# Fitting a minibinder to a streptococcal rhodanese domain

A site that mixes greasy side chains with acidic groups and exposed backbone poses a chemical problem: a binder must cover the nonpolar surface without stranding polar atoms away from water. Here the site belonged to a rhodanese domain-containing protein from Streptococcus, and the partner was a helical minibinder of 63 residues.

Target: MRKGSTILLLVIGVVSLFTYRYLRNVTEKEEKKVVHQQSLGPVETNIKWSDASKDAQTYRIRFDQVVAAVKNGAKCYDVRSFLEYQLGHVSIAEHYSLTTLRKGEFPAVVYEVPIYLYGSDSISSAQAAKLLRDEGFLYVYDLGSVEQIKAIGARLNEWW

Starting binder: SSPYSPEQEALLDMARYIFLIMNSSGEEQQRYKRAAASRIREYVKEGHASESFKRSFLRKLAQ

Predicted complex (target, then binder):
Amino acid sequence: MRKGSTILLLVIGVVSLFTYRYLRNVTEKEEKKVVHQQSLGPVETNIKWSDASKDAQTYRIRFDQVVAAVKNGAKCYDVRSFLEYQLGHVSIAEHYSLTTLRKGEFPAVVYEVPIYLYGSDSISSAQAAKLLRDEGFLYVYDLGSVEQIKAIGARLNEWW
Amino acid sequence: SSPYSPEQEALLDMARYIFLIMNSSGEEQQRYKRAAASRIREYVKEGHASESFKRSFLRKLAQ
């Protein structure tokens, strides 16, 4: 029976991934402190806004502003697949996949909570944003693809 | 105990290859890199990852 071998491999992989993510989170916390302090320097940032998402351009959203907002109760959602999220995501992001939103399952927060989100591409992130807005969330900011959030200063905590 | 979902199995599979790549060198590491490249292509076809994730992953393996 392959069930025993499959379960053992899954347990080993999950334990290894949790251990790696714990050590990565500790390291990223130290790196994030340094990067955060540097990004709080002069307003003259070198953000190429044409590389950012439409919402980021419209509202002049820098990633340090997203970090500050999440500290004050906003949500940042990674709407990519489970695999993509687990292998590396923005450290302040929670996983809330586009697939989950398409099933009609929404975050258990009040509609006044600001929501920032990113996906694997600008089409999927826009679809997630529309689903949240149609549900009644009042402050939804589509930060676009992984590459577009990197343009505004985000960094994914990639395992590899 | 219920079986793990296909997406959980995909994660554990990719995590294993990443671990093997990080803990090997030379020819052995290159064999793991080639295997991981094959697996990510399959997982994109199965809907567990995006094309953009695959491109980034493959680019990093080439380094």

All complexes were modelled, and every outcome is a prediction rather than a measurement.

Initially, binder helix 1 lay against target F82, L83, Q86, L87, W159 and W160. A binder loop met target S81 and E84, while helix 3 reached target E84, L87, S120, E158 and W160. Each variant was compared with its parent, the best design up to that point. Mutated residues always belong to the binder.

## L11→E

L11→E greatly underperformed in silico. The leucine had nestled among target F82, L83, Q86 and L87, whereas the glutamate variant could not be placed reliably. Burying a charge in this largely nonpolar patch probably cost too much.

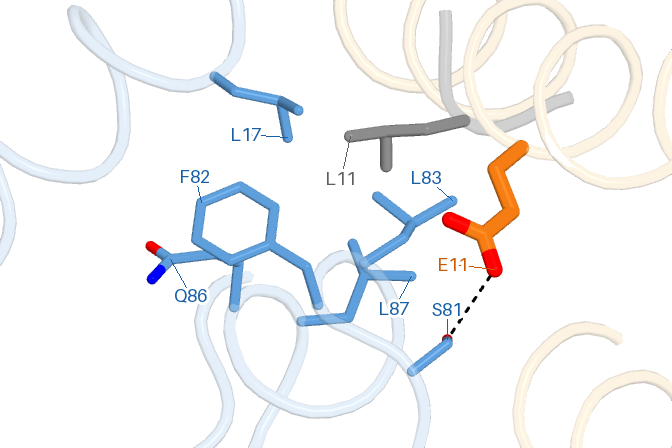
L11→E, with the old side chain in gray, the new in orange, and target residues including F82, L83 and L87 in blue. These views use one predicted model apiece and draw its polar contacts as dashes; the discussion ignores those that don't recur across predictions.

## S50→R

Predicted affinity fell steeply with S50→R. Serine had hydrogen-bonded to target E84 through both backbone and side chain; with arginine, no dependable binding mode emerged. The acidic neighbour might seem to invite a positive charge, but arginine was probably too long to reproduce that close geometry.

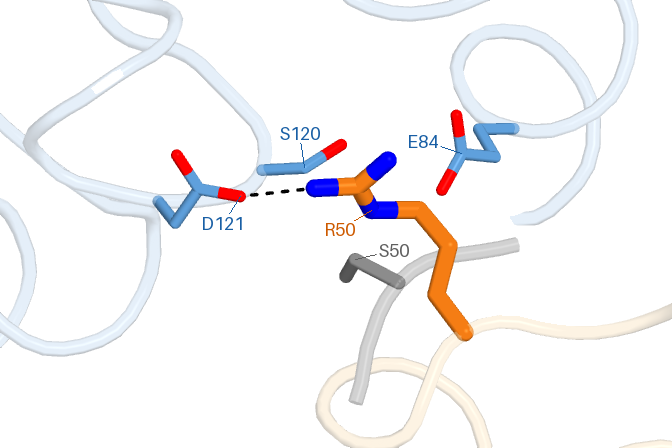
S50→R beside target E84, S120 and D121.

## I18→V

I18→V was far inferior by the score. Isoleucine had rested against target W159 and W160, and the valine variant's placement was uncertain. Though only one carbon smaller, valine may have lacked the reach to cover those rings.

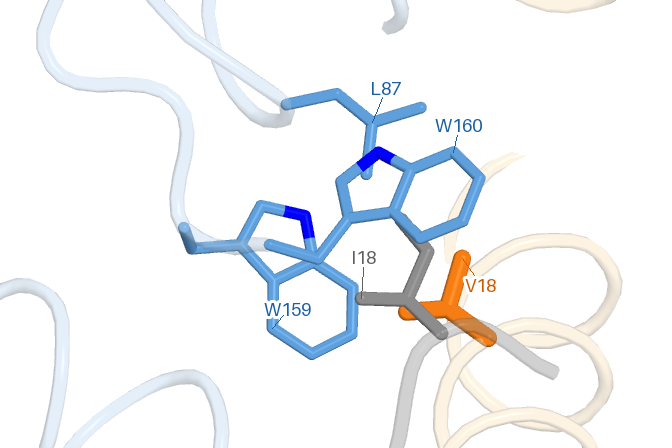
I18→V near target L87, W159 and W160.

## I18→Y

I18→Y left predicted affinity about level, so isoleucine stayed. Tyrosine kept both tryptophan contacts, and the binder shifted, bringing its M14 to target L87 and its I21 to target W160. The position apparently tolerated added bulk better than lost bulk.

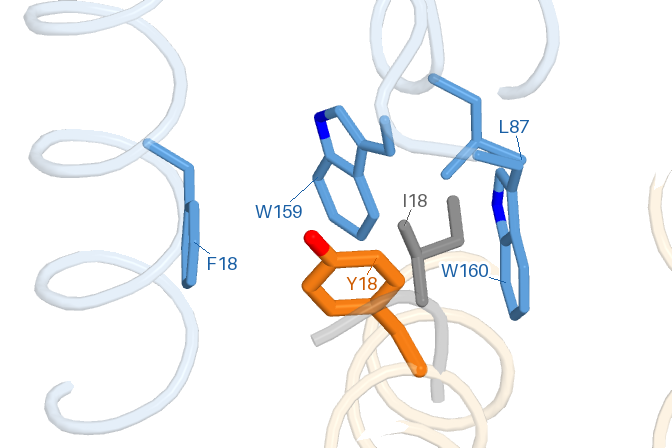
I18→Y with target F18, L87, W159 and W160.

## Y43→H

The modelled interface deteriorated severely with Y43→H. This helix 2 tyrosine had no consistent target partner, yet the variant lacked a convincing docked arrangement. The contacts do not explain this; an effect on the binder's own fold is one possibility.

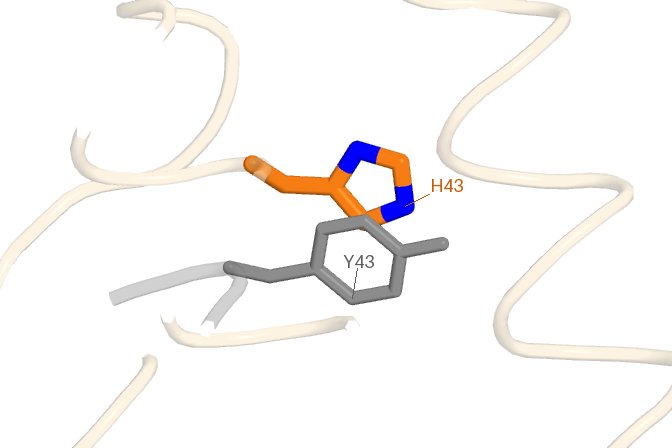
Y43→H, with no target residue near enough to be drawn.

## H48→F

H48→F outperformed the parent in silico and was carried forward. The loop kept its backbone hydrogen bond to target S81, and binder E7 gained one to the backbone of target F82. A less polar ring may have settled the loop and helped seat helix 1.

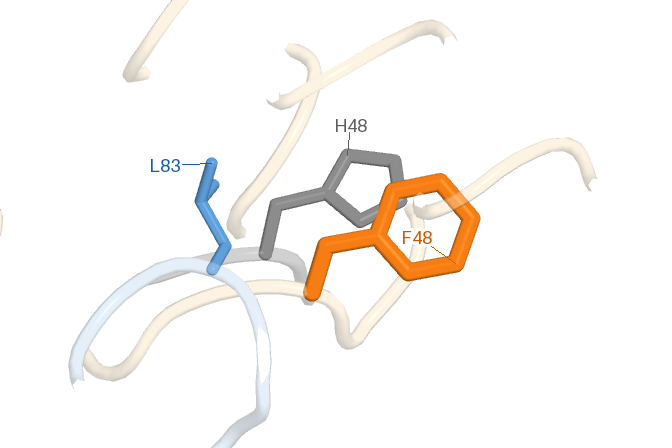
H48→F next to target L83.

## F53→H

F53→H was predicted to weaken binding greatly. From helix 3, phenylalanine had leaned on target E84 and L87, but histidine left the complex poorly defined. Its smaller, more polar ring was probably a poor cover for the leucine and the glutamate's carbon chain.

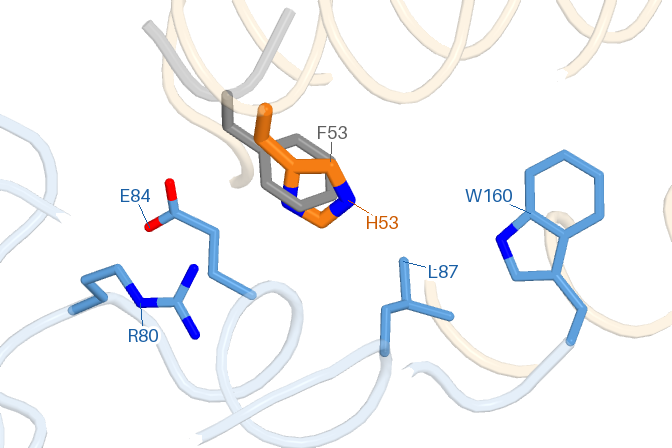
F53→H among target R80, E84, L87 and W160.

## L12→A

L12→A performed much like the parent in silico and was not kept. Leucine had touched target L10 and V14, while alanine reached only the former. The lost contact apparently contributed little.

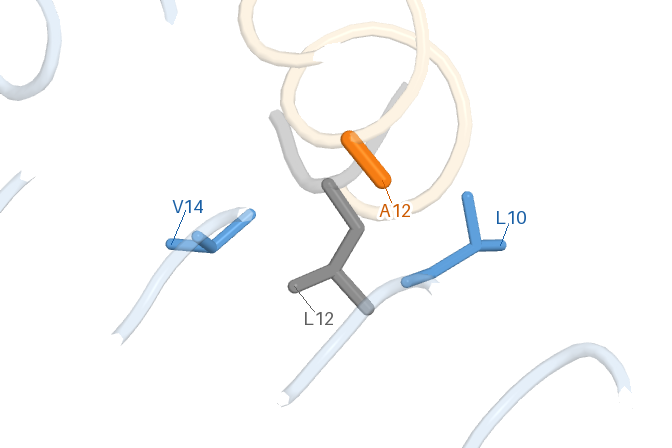
L12→A facing target L10 and V14.

## A49→R

With A49→R, predicted affinity dropped sharply. This loop alanine had only grazed target S81, L83 and E84, and arginine yielded no trustworthy complex. Light contact need not mean spare room: the space may admit only a small residue.

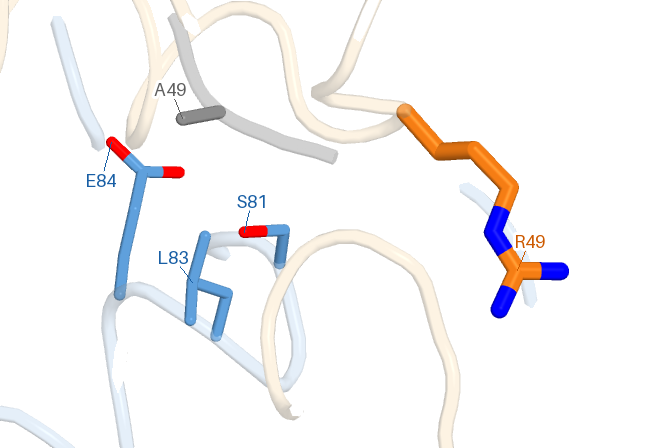
A49→R, laid onto the parent's pose, near target S81, L83 and E84.

## F53→N

F53→N underperformed by a wide margin in silico. Where phenylalanine had covered target E84 and L87, asparagine gave no reliable placement. As with histidine, a smaller, polar side chain seemed unable to supply enough nonpolar surface.

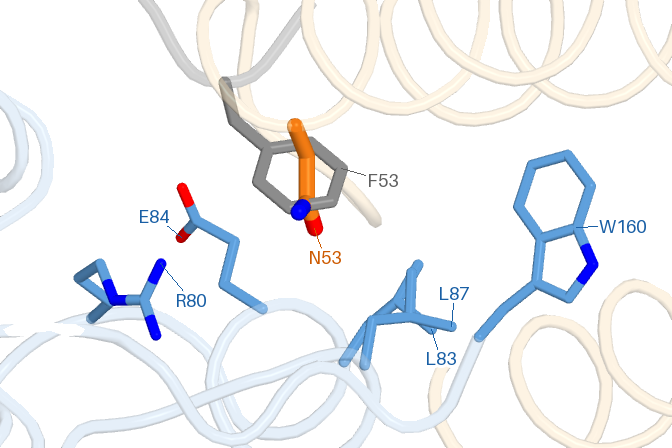
F53→N with target R80, L83, E84, L87 and W160.

## F53→Y

Predicted affinity rose with F53→Y, which joined H48→F in the parent. Tyrosine preserved the contacts with target E84 and L87, and binder Y43 now met target L83. Unlike histidine and asparagine, it added polarity while retaining the six-membered ring, which may explain the difference.

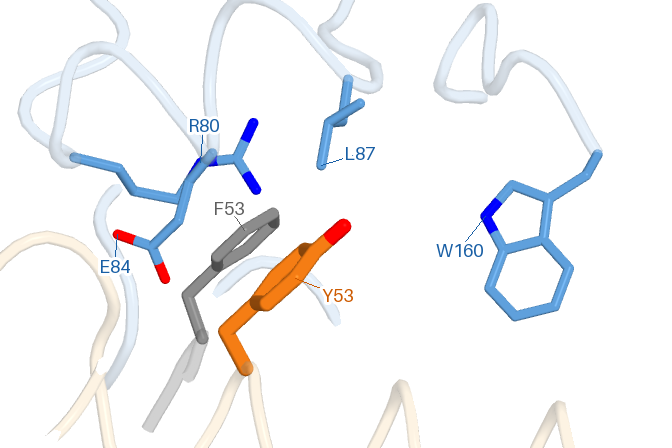
F53→Y among target R80, E84, L87 and W160.

## K60→R

K60→R was about equal by the score, and lysine remained. Arginine kept the salt bridge to target E158 and still lay against target W160, but lost the hydrogen bond to its backbone. As the binder moved, its I18 and M22 replaced A15 against target W159, perhaps balancing the loss.

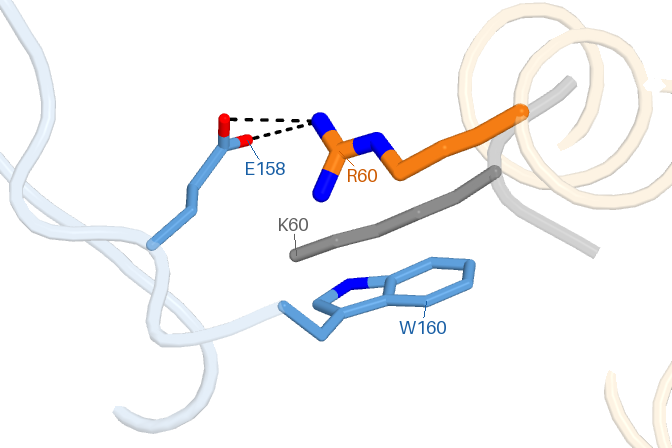
K60→R beside target E158 and W160.

## Y43→F

Y43→F was predicted to weaken binding. Either ring touched target L83, but with phenylalanine the binder repositioned and its M22 left target W160. Together with the histidine result, this suggested that both tyrosine's ring and its hydroxyl helped maintain the binder's shape or orientation.

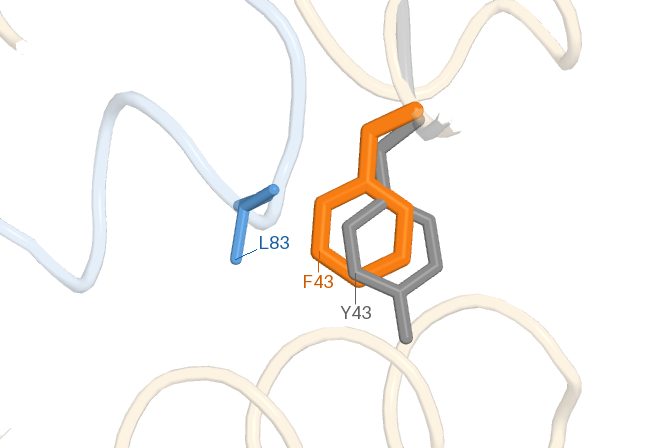
Y43→F near target L83, with the parent laid onto the new pose.

## S52→A

S52→A made little difference to predicted affinity and was set aside. A hydrogen bond to the backbone of target S120 gave way to simple contact as the binder shifted. Such a bond may be worth little when water can substitute.

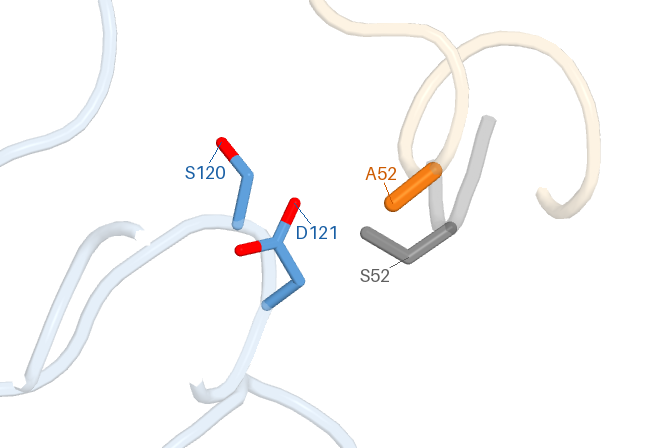
S52→A next to target S120 and D121.

## F48→D

F48→D proved far inferior by the score, with no well-defined complex. The parent's bond to target S81 used the binder's backbone, which aspartate also has, so the side chain was the likely cause. Charge may suit this loop poorly, given that phenylalanine had also beaten polar histidine.

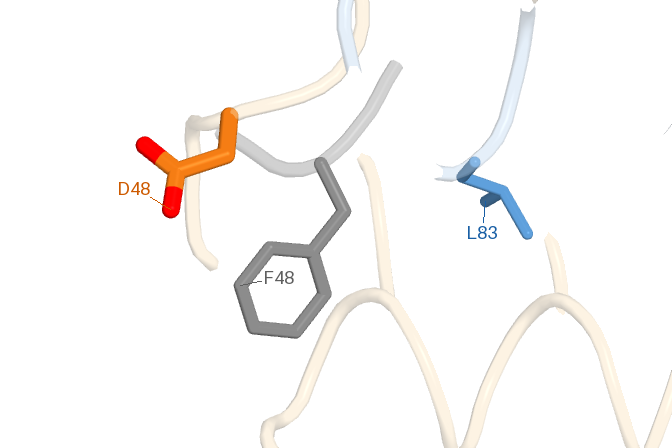
F48→D, laid onto the parent's pose, beside target L83.

## L11→F

The modelled interface improved with L11→F, and the mutation was retained. Phenylalanine kept target F82, Q86 and L87 as partners and exchanged L83 for W159. Binder I18 gained contact with target L87, while binder M14 and Y43 lost target L83. Where glutamate had brought charge, the larger nonpolar ring probably helped by bridging two hydrophobic patches.

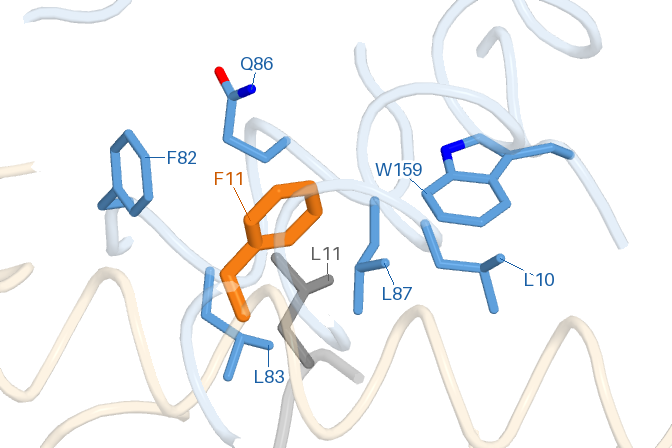
L11→F amid target residues including F82, Q86, L87 and W159.

## Y4→H

Predicted affinity held steady with Y4→H, which was not adopted. Neither residue engaged the target consistently from this loop. Binder L12 gained contact with target V14, which again seemed to matter little.

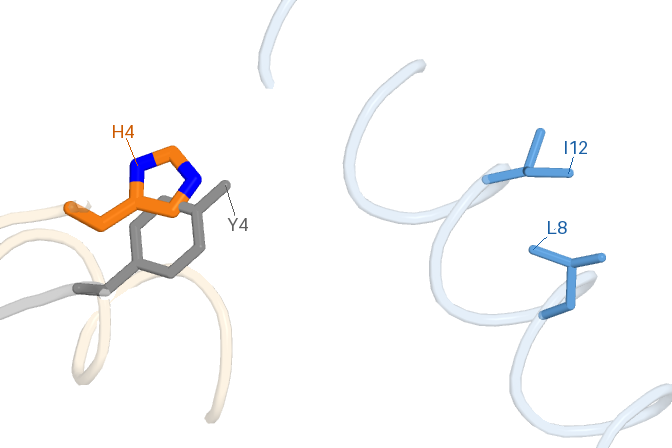
Y4→H with target L8 and I12.

## Y53→H

Y53→H heavily underperformed the parent in silico. Tyrosine by then touched target E84, and histidine touched both E84 and L83. Binder M14 also regained target L83, but binder E7 lost its hydrogen bond to the backbone of target F82. The added contacts apparently could not compensate for that bond and the larger ring.

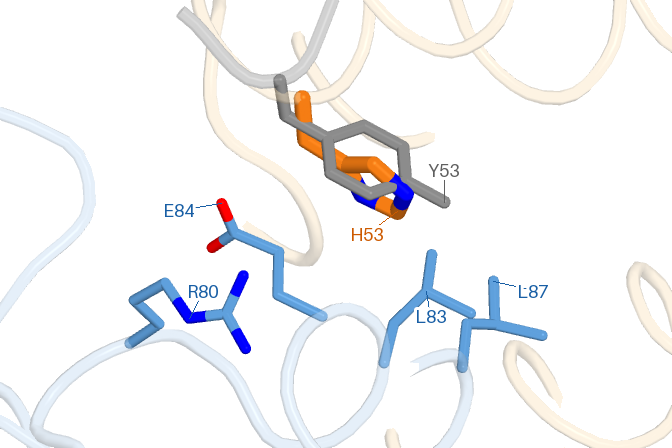
Y53→H among target R80, L83, E84 and L87.

## H48→F/F53→Y/L11→F

The best design overall combined H48→F/F53→Y/L11→F. It was far superior to the start by the score, and its interface was modelled with confidence.

Final binder: SSPYSPEQEAFLDMARYIFLIMNSSGEEQQRYKRAAASRIREYVKEGFASESYKRSFLRKLAQ

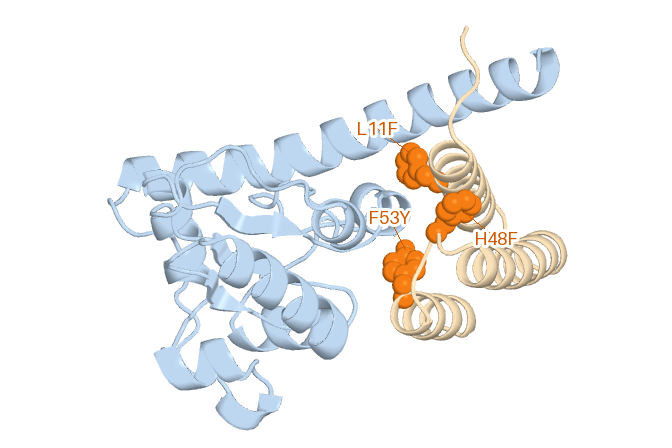
The final complex, with the target pale blue, the binder pale orange and the side chains of H48→F/F53→Y/L11→F as orange spheres.

## What this target wants from a binder

The predictions favor substantial nonpolar side chains over target F82, L87, W159 and W160. On binder helix 1, that means phenylalanine at 11 and isoleucine at 18, where tyrosine did about as well. Binder A15, M22, F57 and L61 completed the cover of the tryptophans, though none was varied.

Around target S81 and E84, they favor phenylalanine at binder position 48, a small residue at 49, hydrogen-bonding serine at 50 and a large aromatic ring at 53, preferably tyrosine. Tyrosine was also preferred at 43, even without a lasting target contact. Either lysine or arginine at 60 paired with target E158, and positions 4, 12 and 52 tolerated the one substitution each received.

The predictions argue against acidic residues at 11 or 48, arginine at 49 or 50, a shorter side chain at 18, and smaller polar replacements for the rings at 43 and 53.